Side-chain changes in a minibinder against Bacillota dUTP diphosphatase

The starting design is a helical minibinder of 78 residues that rests against its target, a Bacillota dUTP diphosphatase, mainly through its second and fourth helices.

Target: MEKIRGFEVVSQFEGQVNLPVRATKGAAGYDFEAATDIIIPSIWKQGVATALKAMLNKEKFIADDATQKEIKPTLIPTGIKAYMGADEYLQLTNRSSNPLKNYLWLANGVGVIDSDYYGNPDNEGHIMFQFLNFGLMDKKIAKGDRIGQGIFLPFLKADQDVTLGDRTGGFGSSGQR

Starting design: SERARRFREQVREAVERYLRRGNPLQALLRLLFGSAIALLDEDIDDVERWAREVAEQLPPYYREAFDGVFERQLRPLR

Structure prediction before any mutation:
Amino acid sequence: MEKIRGFEVVSQFEGQVNLPVRATKGAAGYDFEAATDIIIPSIWKQGVATALKAMLNKEKFIADDATQKEIKPTLIPTGIKAYMGADEYLQLTNRSSNPLKNYLWLANGVGVIDSDYYGNPDNEGHIMFQFLNFGLMDKKIAKGDRIGQGIFLPFLKADQDVTLGDRTGGFGSSGQR
Amino acid sequence: SERARRFREQVREAVERYLRRGNPLQALLRLLFGSAIALLDEDIDDVERWAREVAEQLPPYYREAFDGVFERQLRPLR
Repeated sequence: MEKIRGFEVVSQFEGQVNLPVRATKGAAGYDFEAATDIIIPSIWKQGVATALKAMLNKEKFIADDATQKEIKPTLIPTGIKAYMGADEYLQLTNRSSNPLKNYLWLANGVGVIDSDYYGNPDNEGHIMFQFLNFGLMDKKIAKGDRIGQGIFLPFLKADQDVTLGDRTGGFGSSGQR
Repeated sequence: SERARRFREQVREAVERYLRRGNPLQALLRLLFGSAIALLDEDIDDVERWAREVAEQLPPYYREAFDGVFERQLRPLR
């Protein structure tokens, strides 16, 4: 059968996850679920020791990058990959309740899944959500919890559009040429 | 105090450095931690005024995150 646009389960998660669905016939977004139980650590627990050490020990307080650890987002697996037309992308967005009620923010606002991410040799095109937890407590996500949504969208190209090659990198590595 | 003002200036410099490096996420985090530390021994209204002034440099998404976290997590601590 001809594949136009849709969702599939990546091999690691075969039989273990639900495909994204729309909540209602009028909903634009497909709801994605967490593929595993996972804990999203509080940013405050990750950074407090470094800041306190600098303050209390009278070290050079504005430390260069080597003395301050970056706080990294937590990747939440969905077990899902998506295929779509070459002129489409899948936009990942947060749940409306996450920022205010759960203190969970997508690291870069929205995610963009390119059509050529499907079948990526590093990870099959596995879609993950990147969260930061600004709450004081670690946040536990259970397998099957809804974590975000995806919307298929068309995109337009500029005049004299030029591309520099095929995508071969993993999540977040494209466009470095 | 003089130490408090110096600390806040160091925080501002770190925020600006991360923004110049194209890393607004780390800029946001430096501002949030700097604000939390300043609140330990400074007046909430002074810290908020300073921190919101620094936050104006953040791109809108990160500025909204700062506003929400300050109002819901940091302000109630005082």

Helix 2 lays Leu25, Leu28, Leu29, Leu32 and Phe33 across a hydrophobic surface that includes target Ile43, Trp44, Ile71, Leu132 and Phe134. Helix 4 runs past target Tyr103 and Trp105. All structures and binding outcomes here are computed, not measured. Each variant changes the template, meaning the best binder so far.

1. What happens when Gln73, on helix 4, goes to Ile? Prediction: Binding is computed to be much weaker. Gln73 rests on target Tyr103, whereas the variant cannot be placed reliably on the target, leaving no contacts to explain the loss in this template.

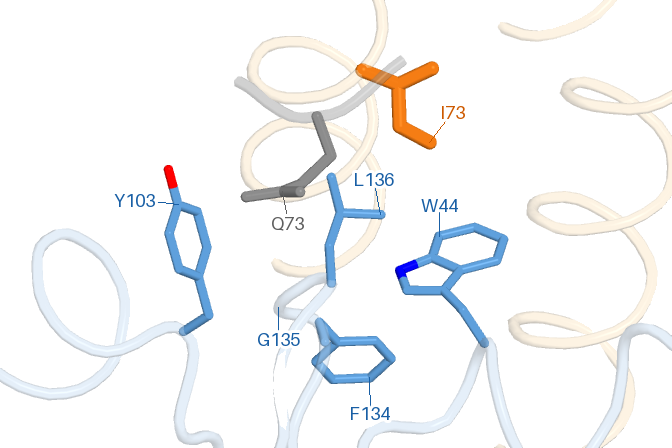
Gln73 to Ile, overlaid on the template's pose near target Trp44, Tyr103 and Leu136, with the old side chain gray, the new one orange and target residues blue. In every panel, a dashed line is a polar contact in that particular model; some don't hold up in repeat predictions, and the text doesn't count them.

2. What about Arg3 to Val on helix 1, with Glu64 to Pro on helix 4? Prediction: The pair is computed to be unfavorable. Position 3 has no lasting target contact either way, and position 64 still only grazes target Trp105. Although binder Val69 gains contact with target Trp44, proline may disturb the helix, a possibility this pair does not isolate.

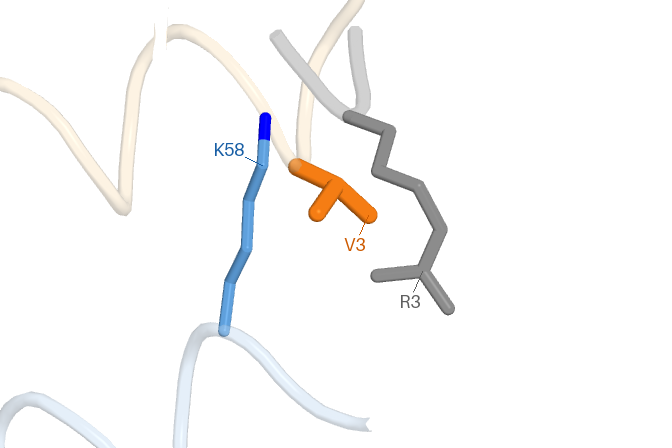
Arg3 to Val, shown with target Lys58.

3. How does an aromatic ring fare, with Gln73 to Phe? Prediction: This change is predicted to weaken binding greatly. No trustworthy pose emerges, so we cannot tell what replaces the glutamine's contact with target Tyr103. The starting design remains the template.

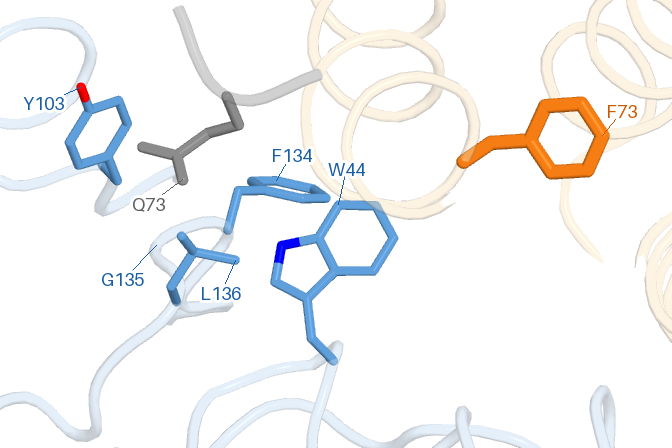
Gln73 to Phe, overlaid on the template's pose near target Trp44, Tyr103 and Leu136.

4. Suppose helix 4 takes both Ala65 to Ile and Gly68 to Gln? Prediction: Predicted binding is much stronger. Ala65 touches target Trp105, while Ile65 also reaches target Phe134. Gln68 lies against Trp105, where glycine made no steady contact. Binder Glu64 settles against that ring too, and binder Arg72 hydrogen-bonds to the backbone of target Leu100. The larger side chains probably cover the aromatic surface more fully, though neither can take sole credit. Both enter the template.

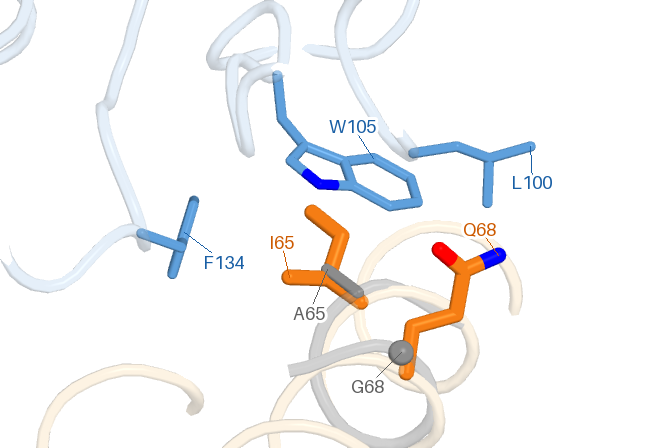
Ala65 to Ile and Gly68 to Gln, with target Leu100, Trp105 and Phe134.

5. What follows from Phe33 to Met on helix 2 and Arg72 to Val on helix 4? Prediction: Computed binding is about the same. Met33 keeps the ring's contacts with target Ile43, Trp44 and Gly47, but not Ile71. Val72 still touches target Tyr103 but lets go of Leu100, and binder Gln73 leaves Tyr103. New hydrogen bonds from binder Gln68 to target Trp105 and the Pro99 backbone may compensate. Neither change is kept.

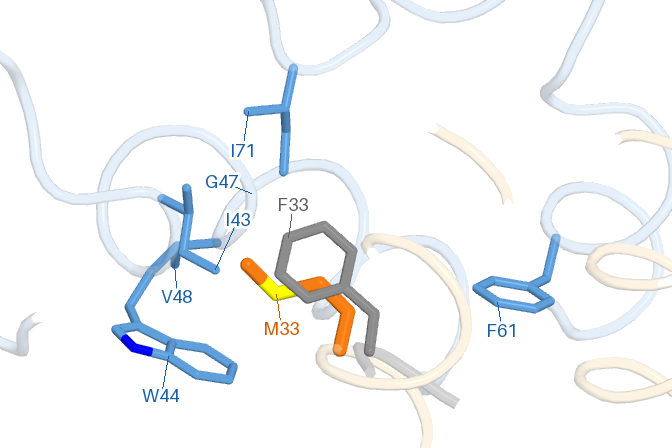
Phe33 to Met, with target Ile43, Trp44, Gly47 and Ile71.

6. How does the binder respond to Tyr18 to Asn on helix 1, plus Leu29 to Met on helix 2? Prediction: Predicted binding is weaker. Asn18 loses the tyrosine's faint contact with target Glu70. Met29 adds target Leu132 and Phe134 to the leucine's partners, Ile43 and Ile71. However, binder Gln26 loses target Glu70 and its hydrogen bond to the Ile71 backbone, and binder Leu40 leaves target Met55. These losses may outweigh the added packing.

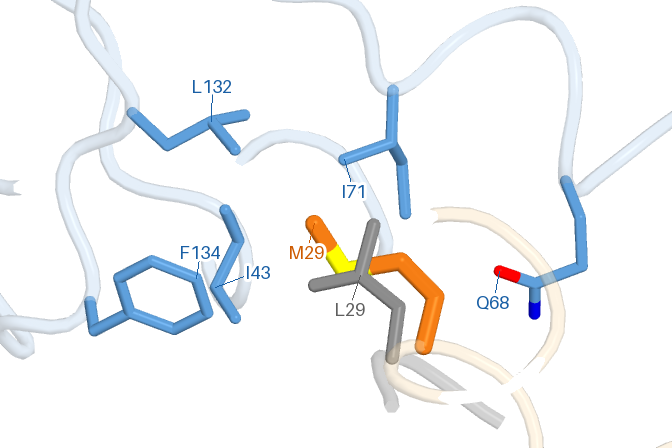
Leu29 to Met, with target Ile43, Ile71, Leu132 and Phe134.

7. What does Gln73 to Ile do on the present template? Prediction: The change is now computed to be favorable, and it is carried forward. Where glutamine touches only target Tyr103, isoleucine also meets Trp44 and Leu136, nonpolar surroundings that suit it. Binder Glu64 and Arg72 give up packing against target Trp105 and Leu100, respectively. Only Ile65 and Gln68 distinguish this design from variant 1, so they perhaps seat helix 4 where Ile73 can fit.

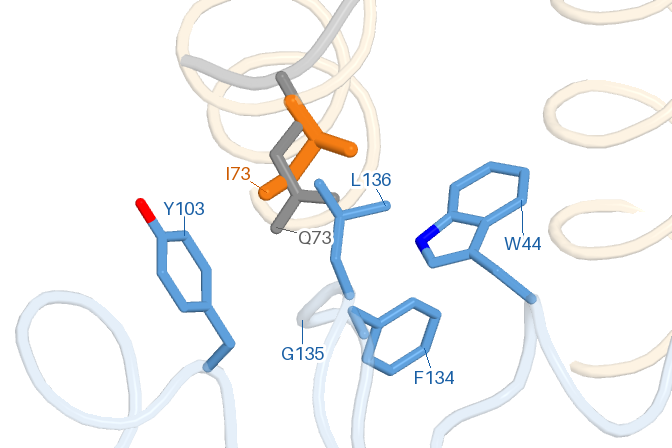
Gln73 to Ile, with target Trp44, Tyr103 and Leu136.

8. What if we change Val11 to Phe on helix 1 and Leu32 to Trp on helix 2? Prediction: Together they are predicted to weaken binding sharply. Phe11 keeps target Phe61 and adds Ala63, while Trp32 keeps target Phe134 and adds Ile43 and Trp44. Despite further gains, including a salt bridge from binder Arg17 to target Asp64, binder Phe33 loses target Trp44, and binder Tyr18 and Arg21 lose their polar links to target Asp65. The bulky rings may displace better interactions than they create.

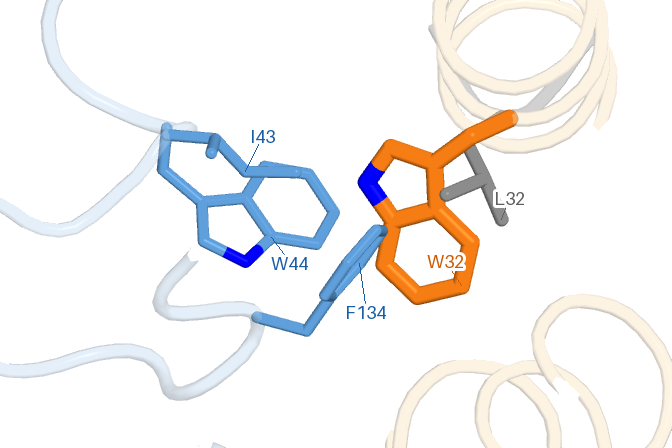
Leu32 to Trp, with target Ile43, Trp44 and Phe134.

9. What does a positive charge bring to helix 1, through Gln10 to Arg? Prediction: Predicted binding is essentially unchanged, and the template stands. Arginine keeps the contact with target Ile62 and touches target Glu59 without forming a salt bridge. Binder Tyr18 loses its hydrogen bond to target Asp65, possibly cancelling any gain.

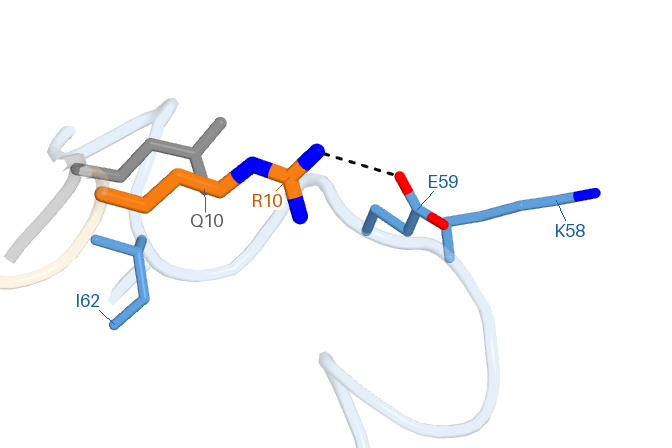
Gln10 to Arg, with target Glu59 and Ile62.

10. How do Ile65 to Leu and Ile73 to Asn act together on helix 4? Prediction: They are computed to be strongly unfavorable. Leu65 retains target Trp105 and Phe134, but Asn73 holds only target Trp44, losing Tyr103 and Leu136. The salt bridge from binder Arg21 to target Asp65 also goes. A short polar side chain in a hydrophobic site is the likelier cause, although the leucine may contribute.

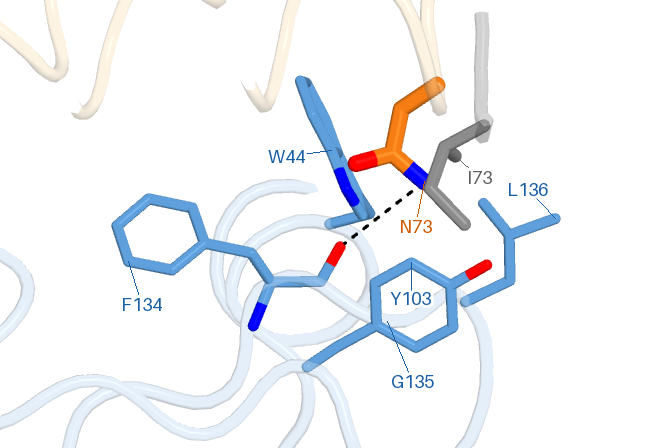
Ile73 to Asn, with target Trp44, Tyr103 and Leu136.

11. And Phe7 to Gln, on helix 1? Prediction: The change is computed to be roughly neutral and is not kept. Phenylalanine lies against target Lys58 and Phe61. Glutamine gives up Phe61 but adds a hydrogen bond to Lys58, apparently an even trade.

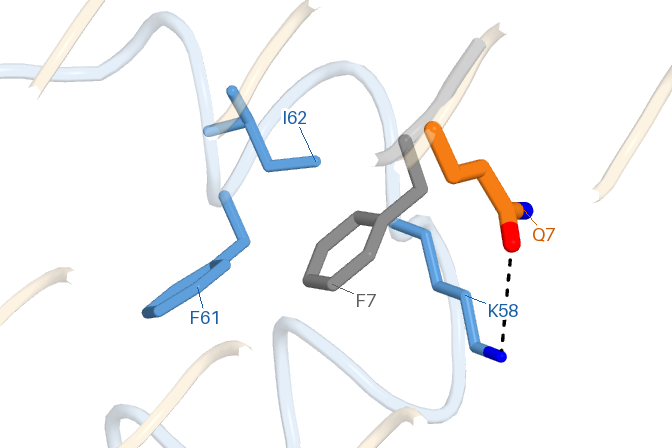
Phe7 to Gln, with target Lys58 and Phe61.

12. What comes of making position 10 nonpolar, with Gln10 to Val? Prediction: Predicted binding hardly moves. Valine keeps target Ile62 and adds Glu59, binder Phe7 shifts from target Phe61 to Ile62, and binder Ile73 leaves target Trp44. Since glutamine, arginine and valine perform alike, this position seems permissive. Gln10 stays.

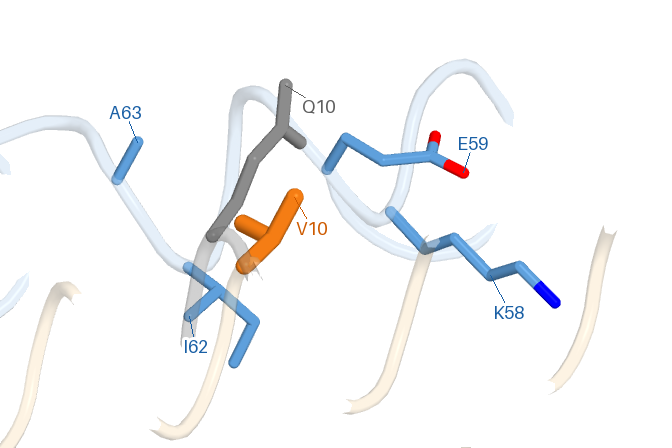
Gln10 to Val, with target Glu59 and Ile62.

13. What is the effect of Tyr61 to Met on helix 4? Prediction: Predicted binding is far weaker. Tyrosine rests against target Trp105 and Gly109 and hydrogen-bonds to the Leu106 backbone. Methionine touches target Asn108 and Gly109, losing both Trp105 and the hydrogen bond. The site probably favors a ring tipped with a hydroxyl, and methionine offers neither feature.

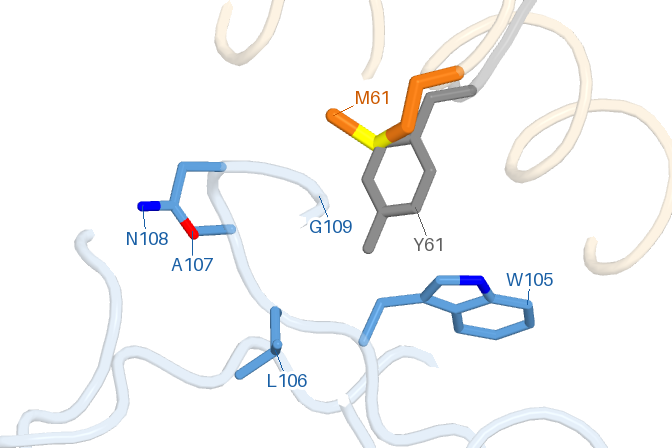
Tyr61 to Met, with target Trp105, Leu106, Asn108 and Gly109.

14. Where does Arg72 to Gln, on the same helix, leave us? Prediction: It is predicted to weaken binding greatly. Glutamine preserves the packing and hydrogen bond with target Tyr103, but not the bond to the Leu100 backbone. Although contacts appear elsewhere, binder Ile73 loses target Tyr103 and Leu136, and binder Leu74 loses target Trp44. Variant 5 gave up the Leu100 bond at no net cost, so arginine may matter here because it helps seat Ile73, which that variant lacked.

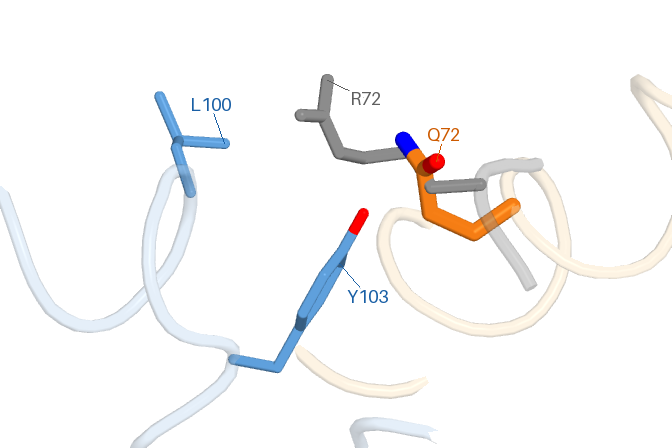
Arg72 to Gln, with target Leu100 and Tyr103.

15. How does helix 2 fare with Leu25 to Trp? Prediction: This is computed to be highly unfavorable. Leucine touches target Leu132, and tryptophan adds target Leu106, Ala107 and Phe134. The contacts alone do not explain the result, though the large ring may strain the fit.

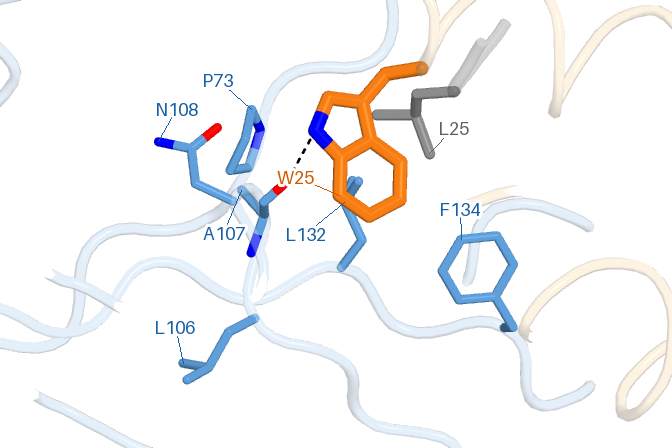
Leu25 to Trp, with target Leu106, Ala107, Leu132 and Phe134.

16. What about Asn23 to Leu, in the loop before helix 2? Prediction: Predicted binding is much weaker. Asparagine only brushes target Glu70, yet the variant has no dependable placement. Asparagine may support a turn that leucine adopts less easily, but the contacts cannot settle this.

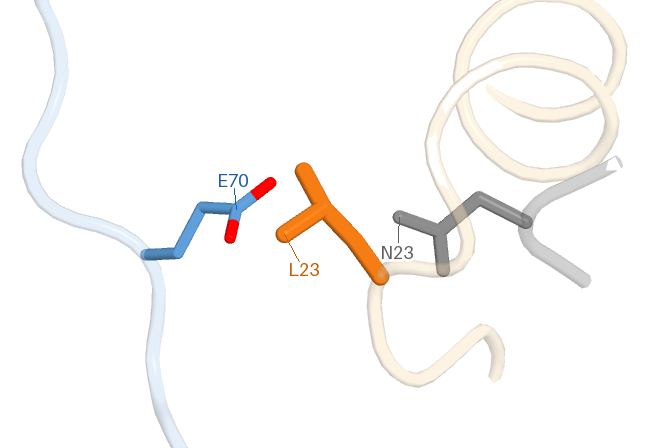
Asn23 to Leu, overlaid on the template's pose near target Glu70.

The best design overall is variant 7, carrying Ala65 to Ile, Gly68 to Gln and Gln73 to Ile. Its interface is modelled with confidence, and its predicted binding is much stronger than the starting design's.

Final design: SERARRFREQVREAVERYLRRGNPLQALLRLLFGSAIALLDEDIDDVERWAREVAEQLPPYYREIFDQVFERILRPLR

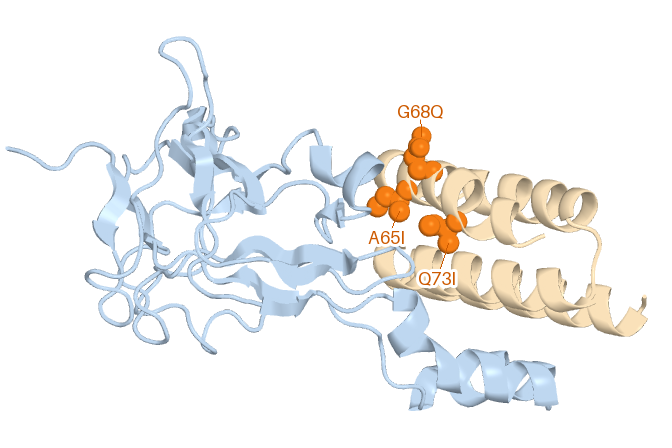
The final complex, with the target pale blue, the binder pale orange and the side chains that differ from the start as orange spheres.

What, then, does this target want? The predictions favor a helix 4 that covers target Tyr103, Trp105 and Phe134. That means Tyr61 for its ring and hydrogen bond, Ile65 with Gln68 around Trp105, and, once that pair is present, a branched hydrophobic Ile73 beside the long, hydrogen-bonding Arg72.

On helix 2, the favored design keeps medium-sized leucines at 25, 28, 29 and 32 and a hydrophobic residue at 33. On helix 1, Tyr18 and Arg21 make polar links to target Asp65, while positions 7 and 10 tolerate the alternatives tried. The predictions argue against tryptophan at 25 and leucine at 23 and, less certainly because the changes came in pairs, against bulky rings at 11 and 32, Asn18 with Met29, proline at 64 and asparagine at 73.